The target is a kinesin motor domain-containing protein from Gammaproteobacteria.

Target sequence: MQFILRIRPINHSDLGSECPYLVDEDDYAMYANGLLDDIASEVGVLSVSRSGDSLNIDVDDKIDEKQLKEIVKPYFSNDRFCKYRFVSLDVMS

Starting nanobody, numbered sequentially along the chain: QVQLQESGGGLVQAGGSLRLSCAASGSTFRINLMGWYRQAPGKQREFVAISYSGETSYAGSVKGRFTISRDNAKNTVYLQMNSLEPEDTAVYYCNVGRRALSYWGQGTQVTVSA

Predicted structure:
Amino acid sequence: MQFILRIRPINHSDLGSECPYLVDEDDYAMYANGLLDDIASEVGVLSVSRSGDSLNIDVDDKIDEKQLKEIVKPYFSNDRFCKYRFVSLDVMS
Amino acid sequence: QVQLQESGGGLVQAGGSLRLSCAASGSTFRINLMGWYRQAPGKQREFVAISYSGETSYAGSVKGRFTISRDNAKNTVYLQMNSLEPEDTAVYYCNVGRRALSYWGQGTQVTVSA
């Protein structure tokens, strides 16, 4: 089963005590590739590919949308150093 | 559970060098993310250097002077700081990550005198 995880770079509206810095385009790409590699190593994930702000995630049939959301959400809440923002997670038919 | 032990801070004159170390213990997984951050008195914590999935990046103010590295056998992260300036005075923190988990060190003081 395939899913699309959409992310975006940090912008000025995100800045604050939890996210004090903008991230330039080259650093954003590095962070997005790191996110790809980390998700690809999770149990139940078969493959991940990235096209710009979209990560295509192929998962084992036993993994549903709720389980995948649980797997990916900590990447967007556990880091005081901001790298990217969550936009959406959608199932692909 | 990961515990971090930072060392290598201290007092140094401008133009000098220091090497910071951050030893991780209790980890059974390869560390995929490692970074160094710093906070000067009265300022926000700022990014210094990061290594994530084999790629590296540096803050513009330290590029060419600082080098992040790792020794995977020792589970240790390093920051080599050369050509130190008084503006580099801060508490330096290491940050390491395994998948979605990340851990912070206690900080080590670096003081650069004119």

All structures and outcomes here are predicted by computation, and none has been checked by experiment.

## Candidate 1: R99G

The starting nanobody is the first reference. Its Arg99, in CDR3, hydrogen-bonds to the side chain and backbone of target Ser41 and lies against Ser41 and Glu42. R99G ranks lower, and the model cannot place it reliably on the target. Glycine probably gives up both the reach to Ser41 and a useful positive charge near Glu42.

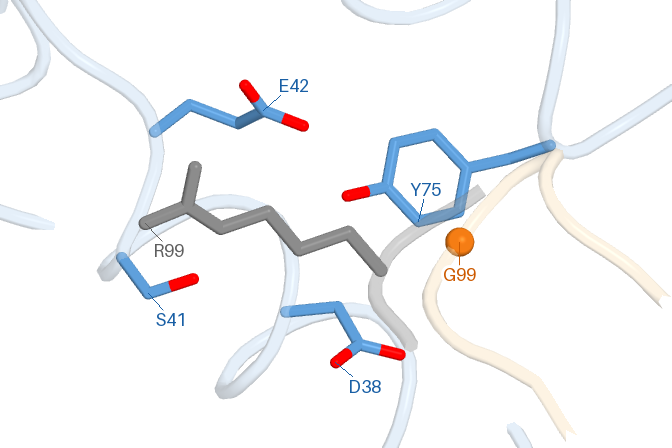
R99G overlaid on the reference pose near target Asp38, Ser41, Glu42 and Tyr75, with the old side chain gray, the new one orange and target residues blue. Dashes in these pictures mark polar contacts in a single prediction; the text counts only contacts that most of the models share.

## Candidate 2: T56R

Binder Thr56, in CDR2, only grazes target Met30. With T56R, the design scores far below the reference. Its placement becomes uncertain, and so slight an original contact does not explain the loss.

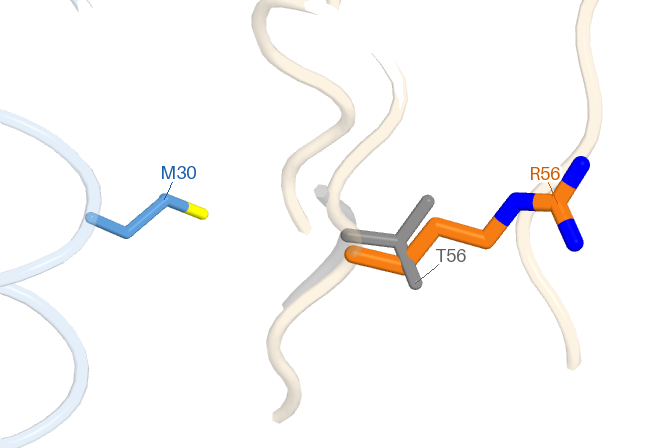
T56R beside target Met30.

## Candidate 3: Y52E

Tyr52, in the binder's CDR2, rests against Tyr31, Gly34 and Asp38 of a target helix, hydrogen-bonding to Asp38 and the Gly34 backbone. Y52E is expected to be a much weaker binder. No dependable pose emerges. Glutamate lacks the ring that covers this surface, and its negative charge may repel Asp38.

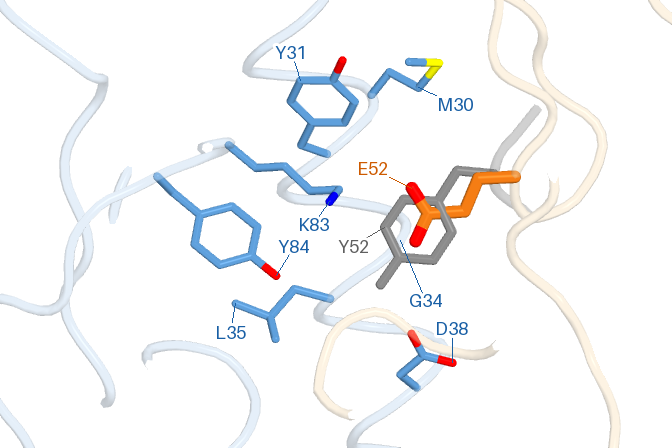
Y52E overlaid on the reference pose near target Tyr31, Gly34 and Asp38.

## Candidate 4: R99H

R99H puts histidine in place of the binder arginine that engages target Ser41 and Glu42. The candidate is inferior by the score and has no well-defined pose. Histidine can form hydrogen bonds, but is probably too short and too rarely charged to stand in for arginine.

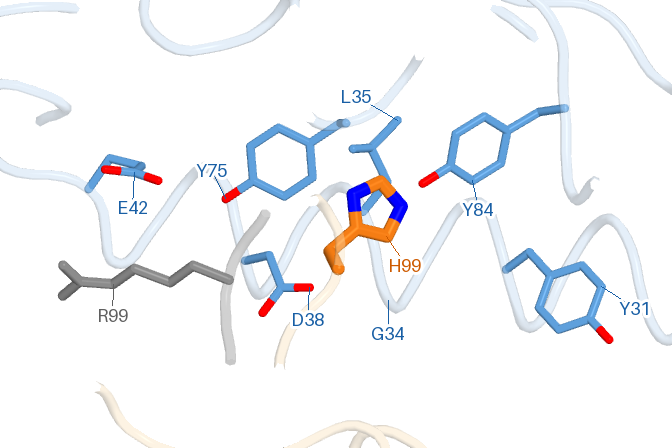
R99H overlaid on the reference pose near target Asp38, Glu42 and Tyr75.

## Candidate 5: L101T

Binder Leu101, in CDR3, makes no consistent contact with the target. L101T ranks higher and becomes the reference. Thr101 has no lasting target contact either, so the gain is probably indirect. A smaller, more polar residue may help the loop present its neighbours.

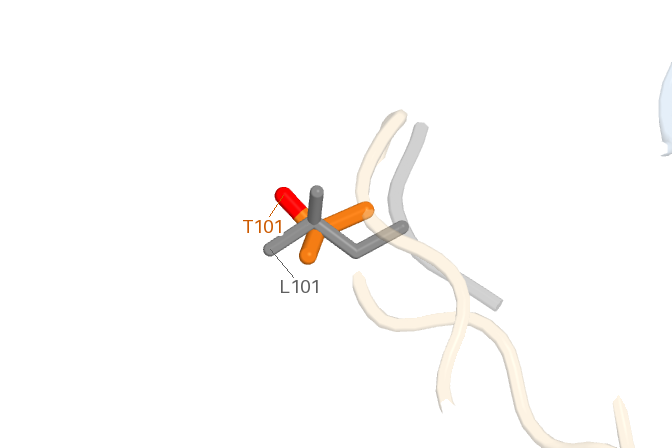
L101T, with no target residue close enough to draw.

## Candidate 6: R99G

R99G is now made alongside Thr101. In this reference, binder Arg99 still engages target Ser41 and Glu42, and its backbone hydrogen-bonds to target Arg80. The candidate scores far below the reference, with no trustworthy placement. Glycine could in principle keep a backbone bond, which suggests that the side chain is what matters.

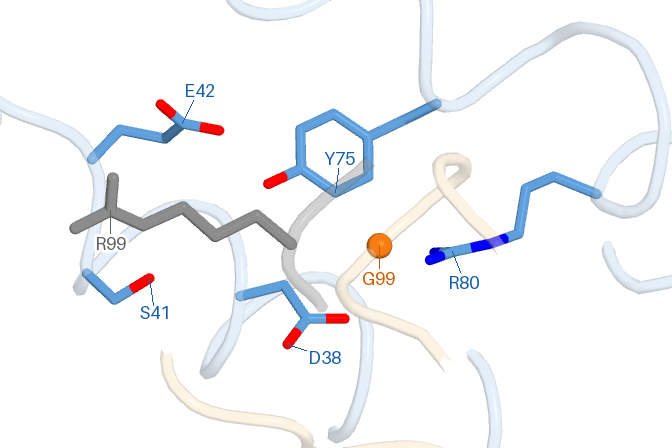
R99G overlaid on the reference pose near target Ser41, Glu42 and Arg80.

## Candidate 7: R99K

R99K keeps a positive charge at the binder position facing target Ser41 and Glu42. A much weaker binder is predicted, and its pose is unresolved. Charge alone seems insufficient: lysine ends in a single amine, whereas arginine's flat guanidinium group can donate hydrogen bonds across a wider span.

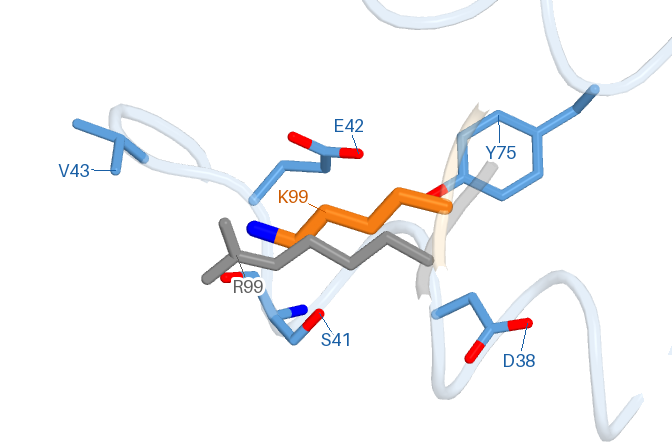
R99K overlaid on the reference pose near target Asp38, Ser41 and Glu42.

## Candidate 8: L33G

Binder Leu33, in CDR1, lightly brushes target Arg80 and Lys83. L33G ranks far lower, and the model loses confidence in how it docks. Those marginal contacts hardly account for this. Leucine may instead support the surrounding loops, which glycine would leave looser.

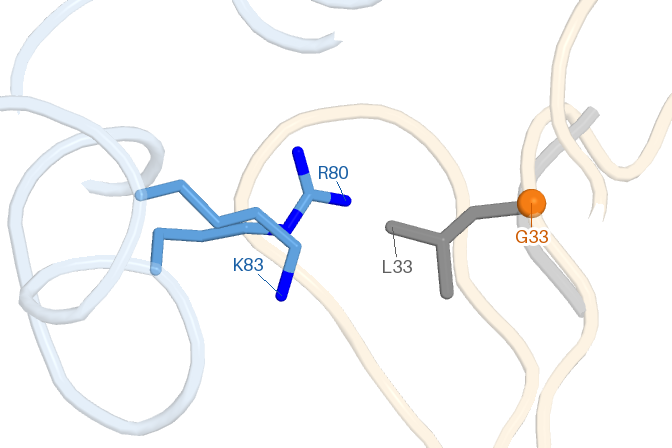
L33G overlaid on the reference pose near target Arg80 and Lys83.

## Candidate 9: Y52E

Y52E returns, this time with Thr101 present. Binder Tyr52 here lies against target Met30, Tyr31 and Gly34, with hydrogen bonds to Asp38, Arg80 and the Gly34 backbone. By the score, the candidate is greatly inferior. It finds no convincing pose, so any attraction between glutamate and Arg80 apparently cannot replace the ring and its hydroxyl.

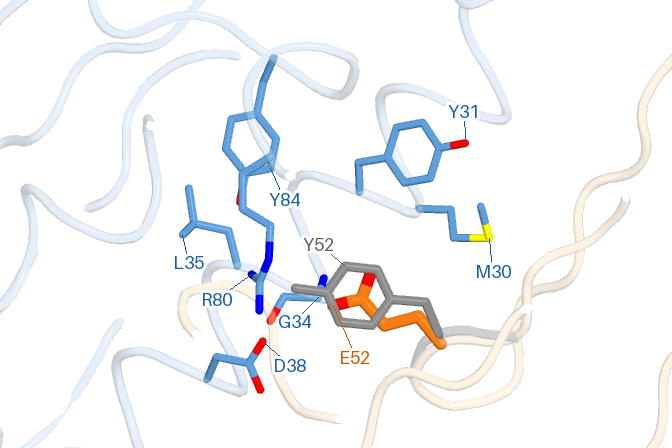
Y52E overlaid on the reference pose near target Met30, Tyr31, Gly34, Asp38 and Arg80.

## Candidate 10: R99W

R99W swaps the binder arginine at target Ser41 and Glu42 for a large aromatic residue. It scores far below the reference and cannot be positioned with confidence. Tryptophan's rigid, uncharged ring is likely a poor match for this polar site.

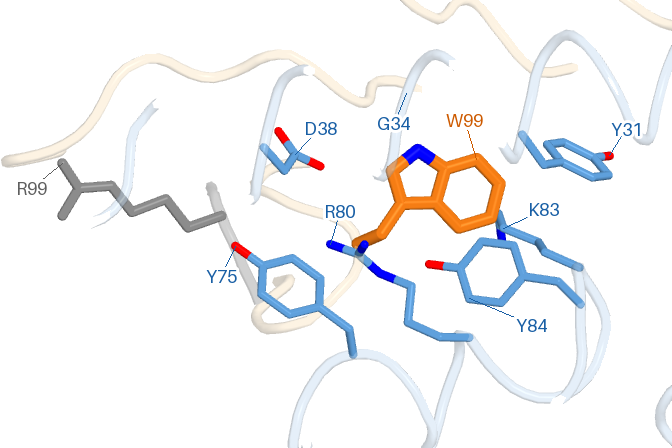
R99W overlaid on the reference pose near target Asp38, Tyr75 and Arg80.

## Candidate 11: F29S

Phe29, in the binder's CDR1, has no persistent contact with the target. F29S is expected to be a much stronger binder, and it takes over as the reference, retaining Thr101. Ser29 also stays off the target, but binder Tyr52 gains a hydrogen bond to the backbone of target Leu35 and close contact with Asp38. Removing the bulky ring may let the neighbouring loops settle more snugly against the helix.

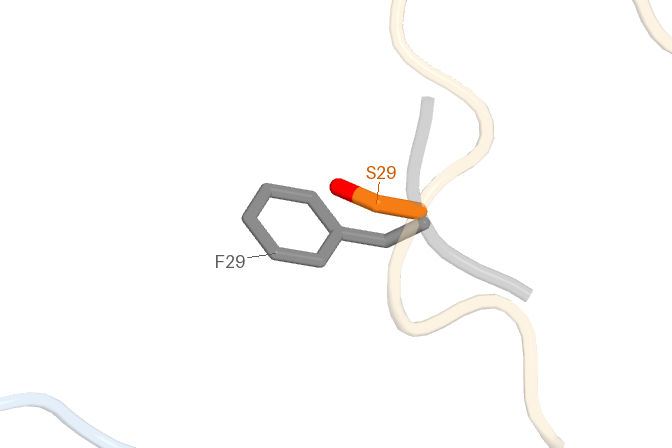
F29S, with no target residue close enough to draw.

## Candidate 12: Y52R

Binder Tyr52 now sits against target Tyr31, Gly34 and Asp38, hydrogen-bonding to Asp38, Arg80 and the Leu35 backbone. Y52R ranks far lower, with no reliable pose. Arginine might pair with Asp38, but could repel Arg80. Since both charges fare badly here, the site probably favors tyrosine's neutral ring and hydroxyl.

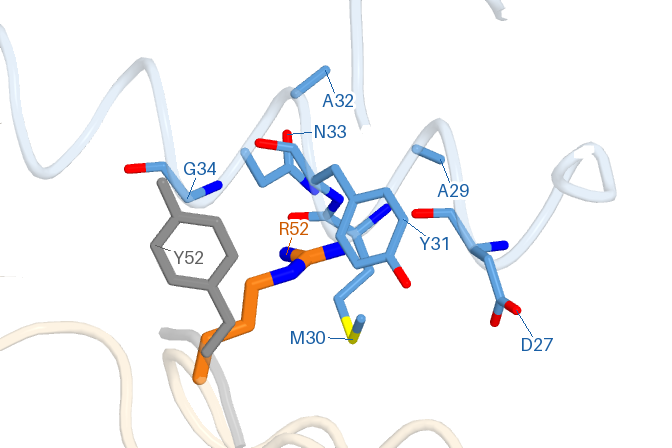
Y52R overlaid on the reference pose near target Met30, Tyr31 and Gly34.

## Candidate 13: S57P

Ser57, in the binder's CDR2, hydrogen-bonds to target Asp27 and touches Met30. S57P is markedly inferior by the score, and its docking is uncertain. Proline has neither a hydroxyl nor a backbone NH to donate, and may also distort the local backbone.

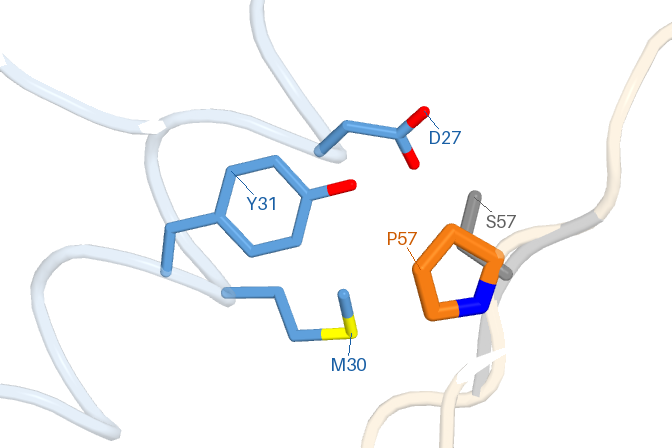
S57P overlaid on the reference pose near target Asp27, Met30 and Tyr31.

## Candidate 14: I50T

Binder Ile50, in CDR2, makes a hydrophobic contact with target Tyr31. I50T scores far below the reference. Thr50 still meets Tyr31 and also touches Met30, yet binder Arg99 loses its hydrogen bonds to target Ser41 and its contact with Glu42. The smaller, polar side chain may shift how the nanobody sits, so that a local contact survives while distant ones break.

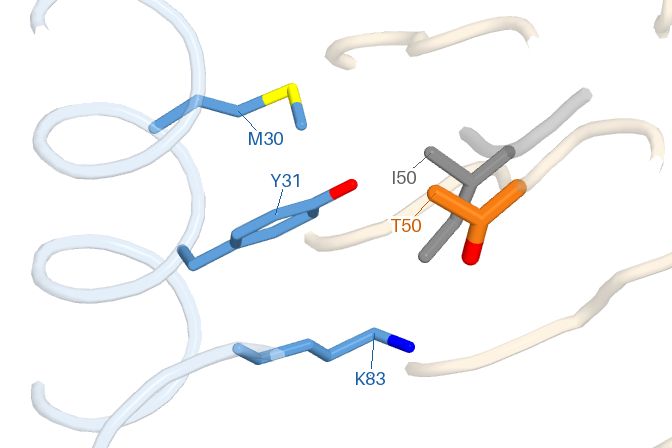
I50T near target Met30, Tyr31 and Lys83.

## Candidate 15: R99W

R99W is repeated with Ser29 in place, where binder Arg99 still contacts target Ser41, Glu42 and Arg80. The candidate is predicted to bind much more weakly and again lacks a settled pose. The edit in CDR1 does not seem to relieve the dependence on arginine.

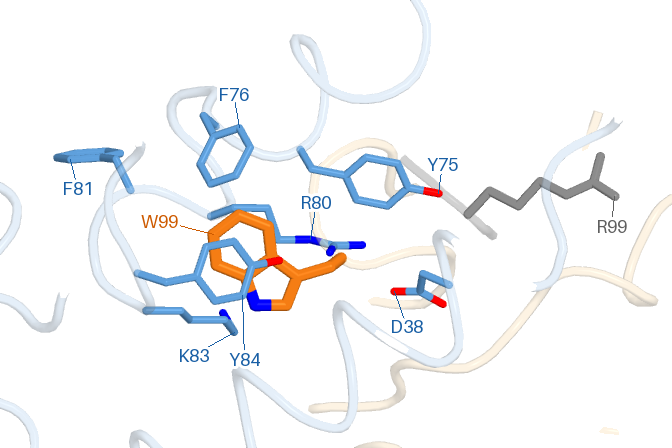
R99W overlaid on the reference pose near target Asp38, Tyr75 and Arg80.

## Candidate 16: S53H

Binder Ser53, in CDR2, hydrogen-bonds to target Asp37. S53H ranks far lower, and no clear binding arrangement appears. Although histidine can also donate a hydrogen bond, its ring may be too large for a spot this close to the helix.

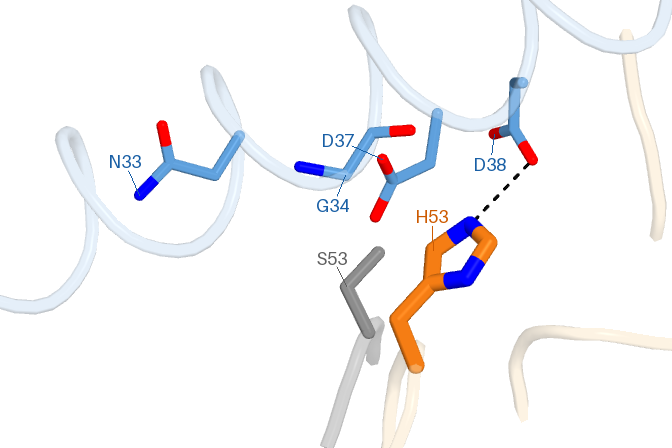
S53H near target Asn33, Gly34, Asp37 and Asp38.

## Candidate 17: I50Y

I50Y enlarges the binder side chain that leans on target Tyr31. It scores far below the reference, and its position on the target is in doubt. Tyrosine may crowd the contact. Taken with I50T, this suggests a site that needs a nonpolar residue of about isoleucine's size.

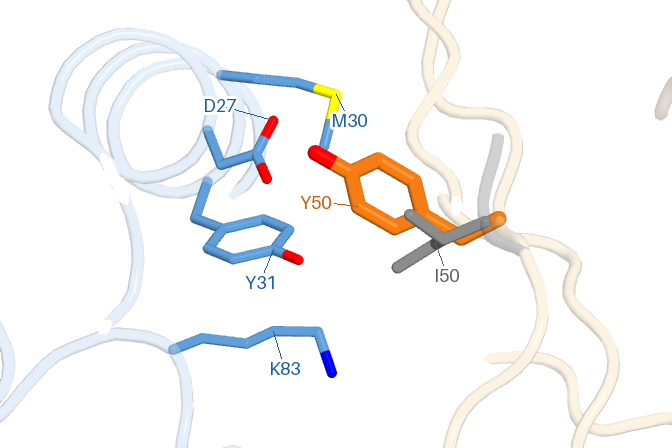
I50Y overlaid on the reference pose near target Asp27, Met30, Tyr31 and Lys83.

## What the predictions favor

The best design is candidate 11, carrying L101T and F29S. It ranks far above the starting nanobody, and its predicted interface is moderately confident.

Final sequence: QVQLQESGGGLVQAGGSLRLSCAASGSTSRINLMGWYRQAPGKQREFVAISYSGETSYAGSVKGRFTISRDNAKNTVYLQMNSLEPEDTAVYYCNVGRRATSYWGQGTQVTVSA

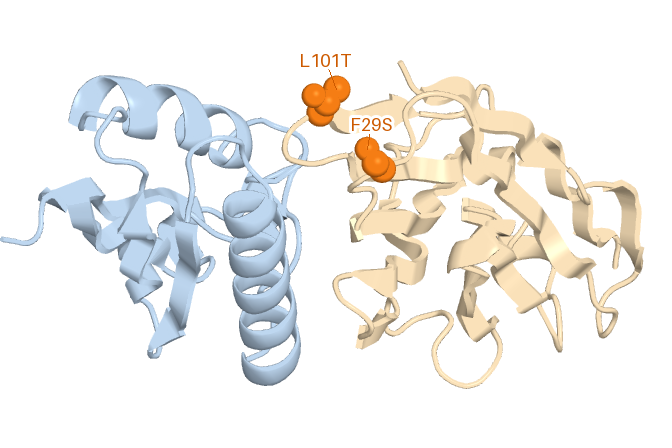
The final complex, with the target pale blue, the binder pale orange and the side chains that differ from the start as orange spheres.

The predictions favor a binder that follows the target's helical surface from Asp27 to Ser41. In CDR2, that means tyrosine at 52 over target Tyr31, Gly34 and Asp38, a medium-sized hydrophobic residue at 50 against Tyr31, and small hydrogen-bond donors at 53 and 57 for Asp37 and Asp27. In CDR3, arginine at 99 is preferred over every replacement tried, engaging target Ser41 and Glu42.

Other modelled contacts were never probed by an edit. Binder Arg30 meets target Ser41, Asn32 bonds to Asp38, Glu55 touches Met30, Ala100 rests on Pro74 and Tyr75, and Ser102 bonds to Asp79.

Away from the contacts, the predictions favor serine at binder position 29 and threonine at 101 over the original hydrophobic residues. They argue against charge at 52, a smaller polar or larger aromatic residue at 50, histidine at 53, proline at 57 and the loss of Arg99. Even lightly contacting positions call for care: glycine at 33 and arginine at 56 are both best avoided.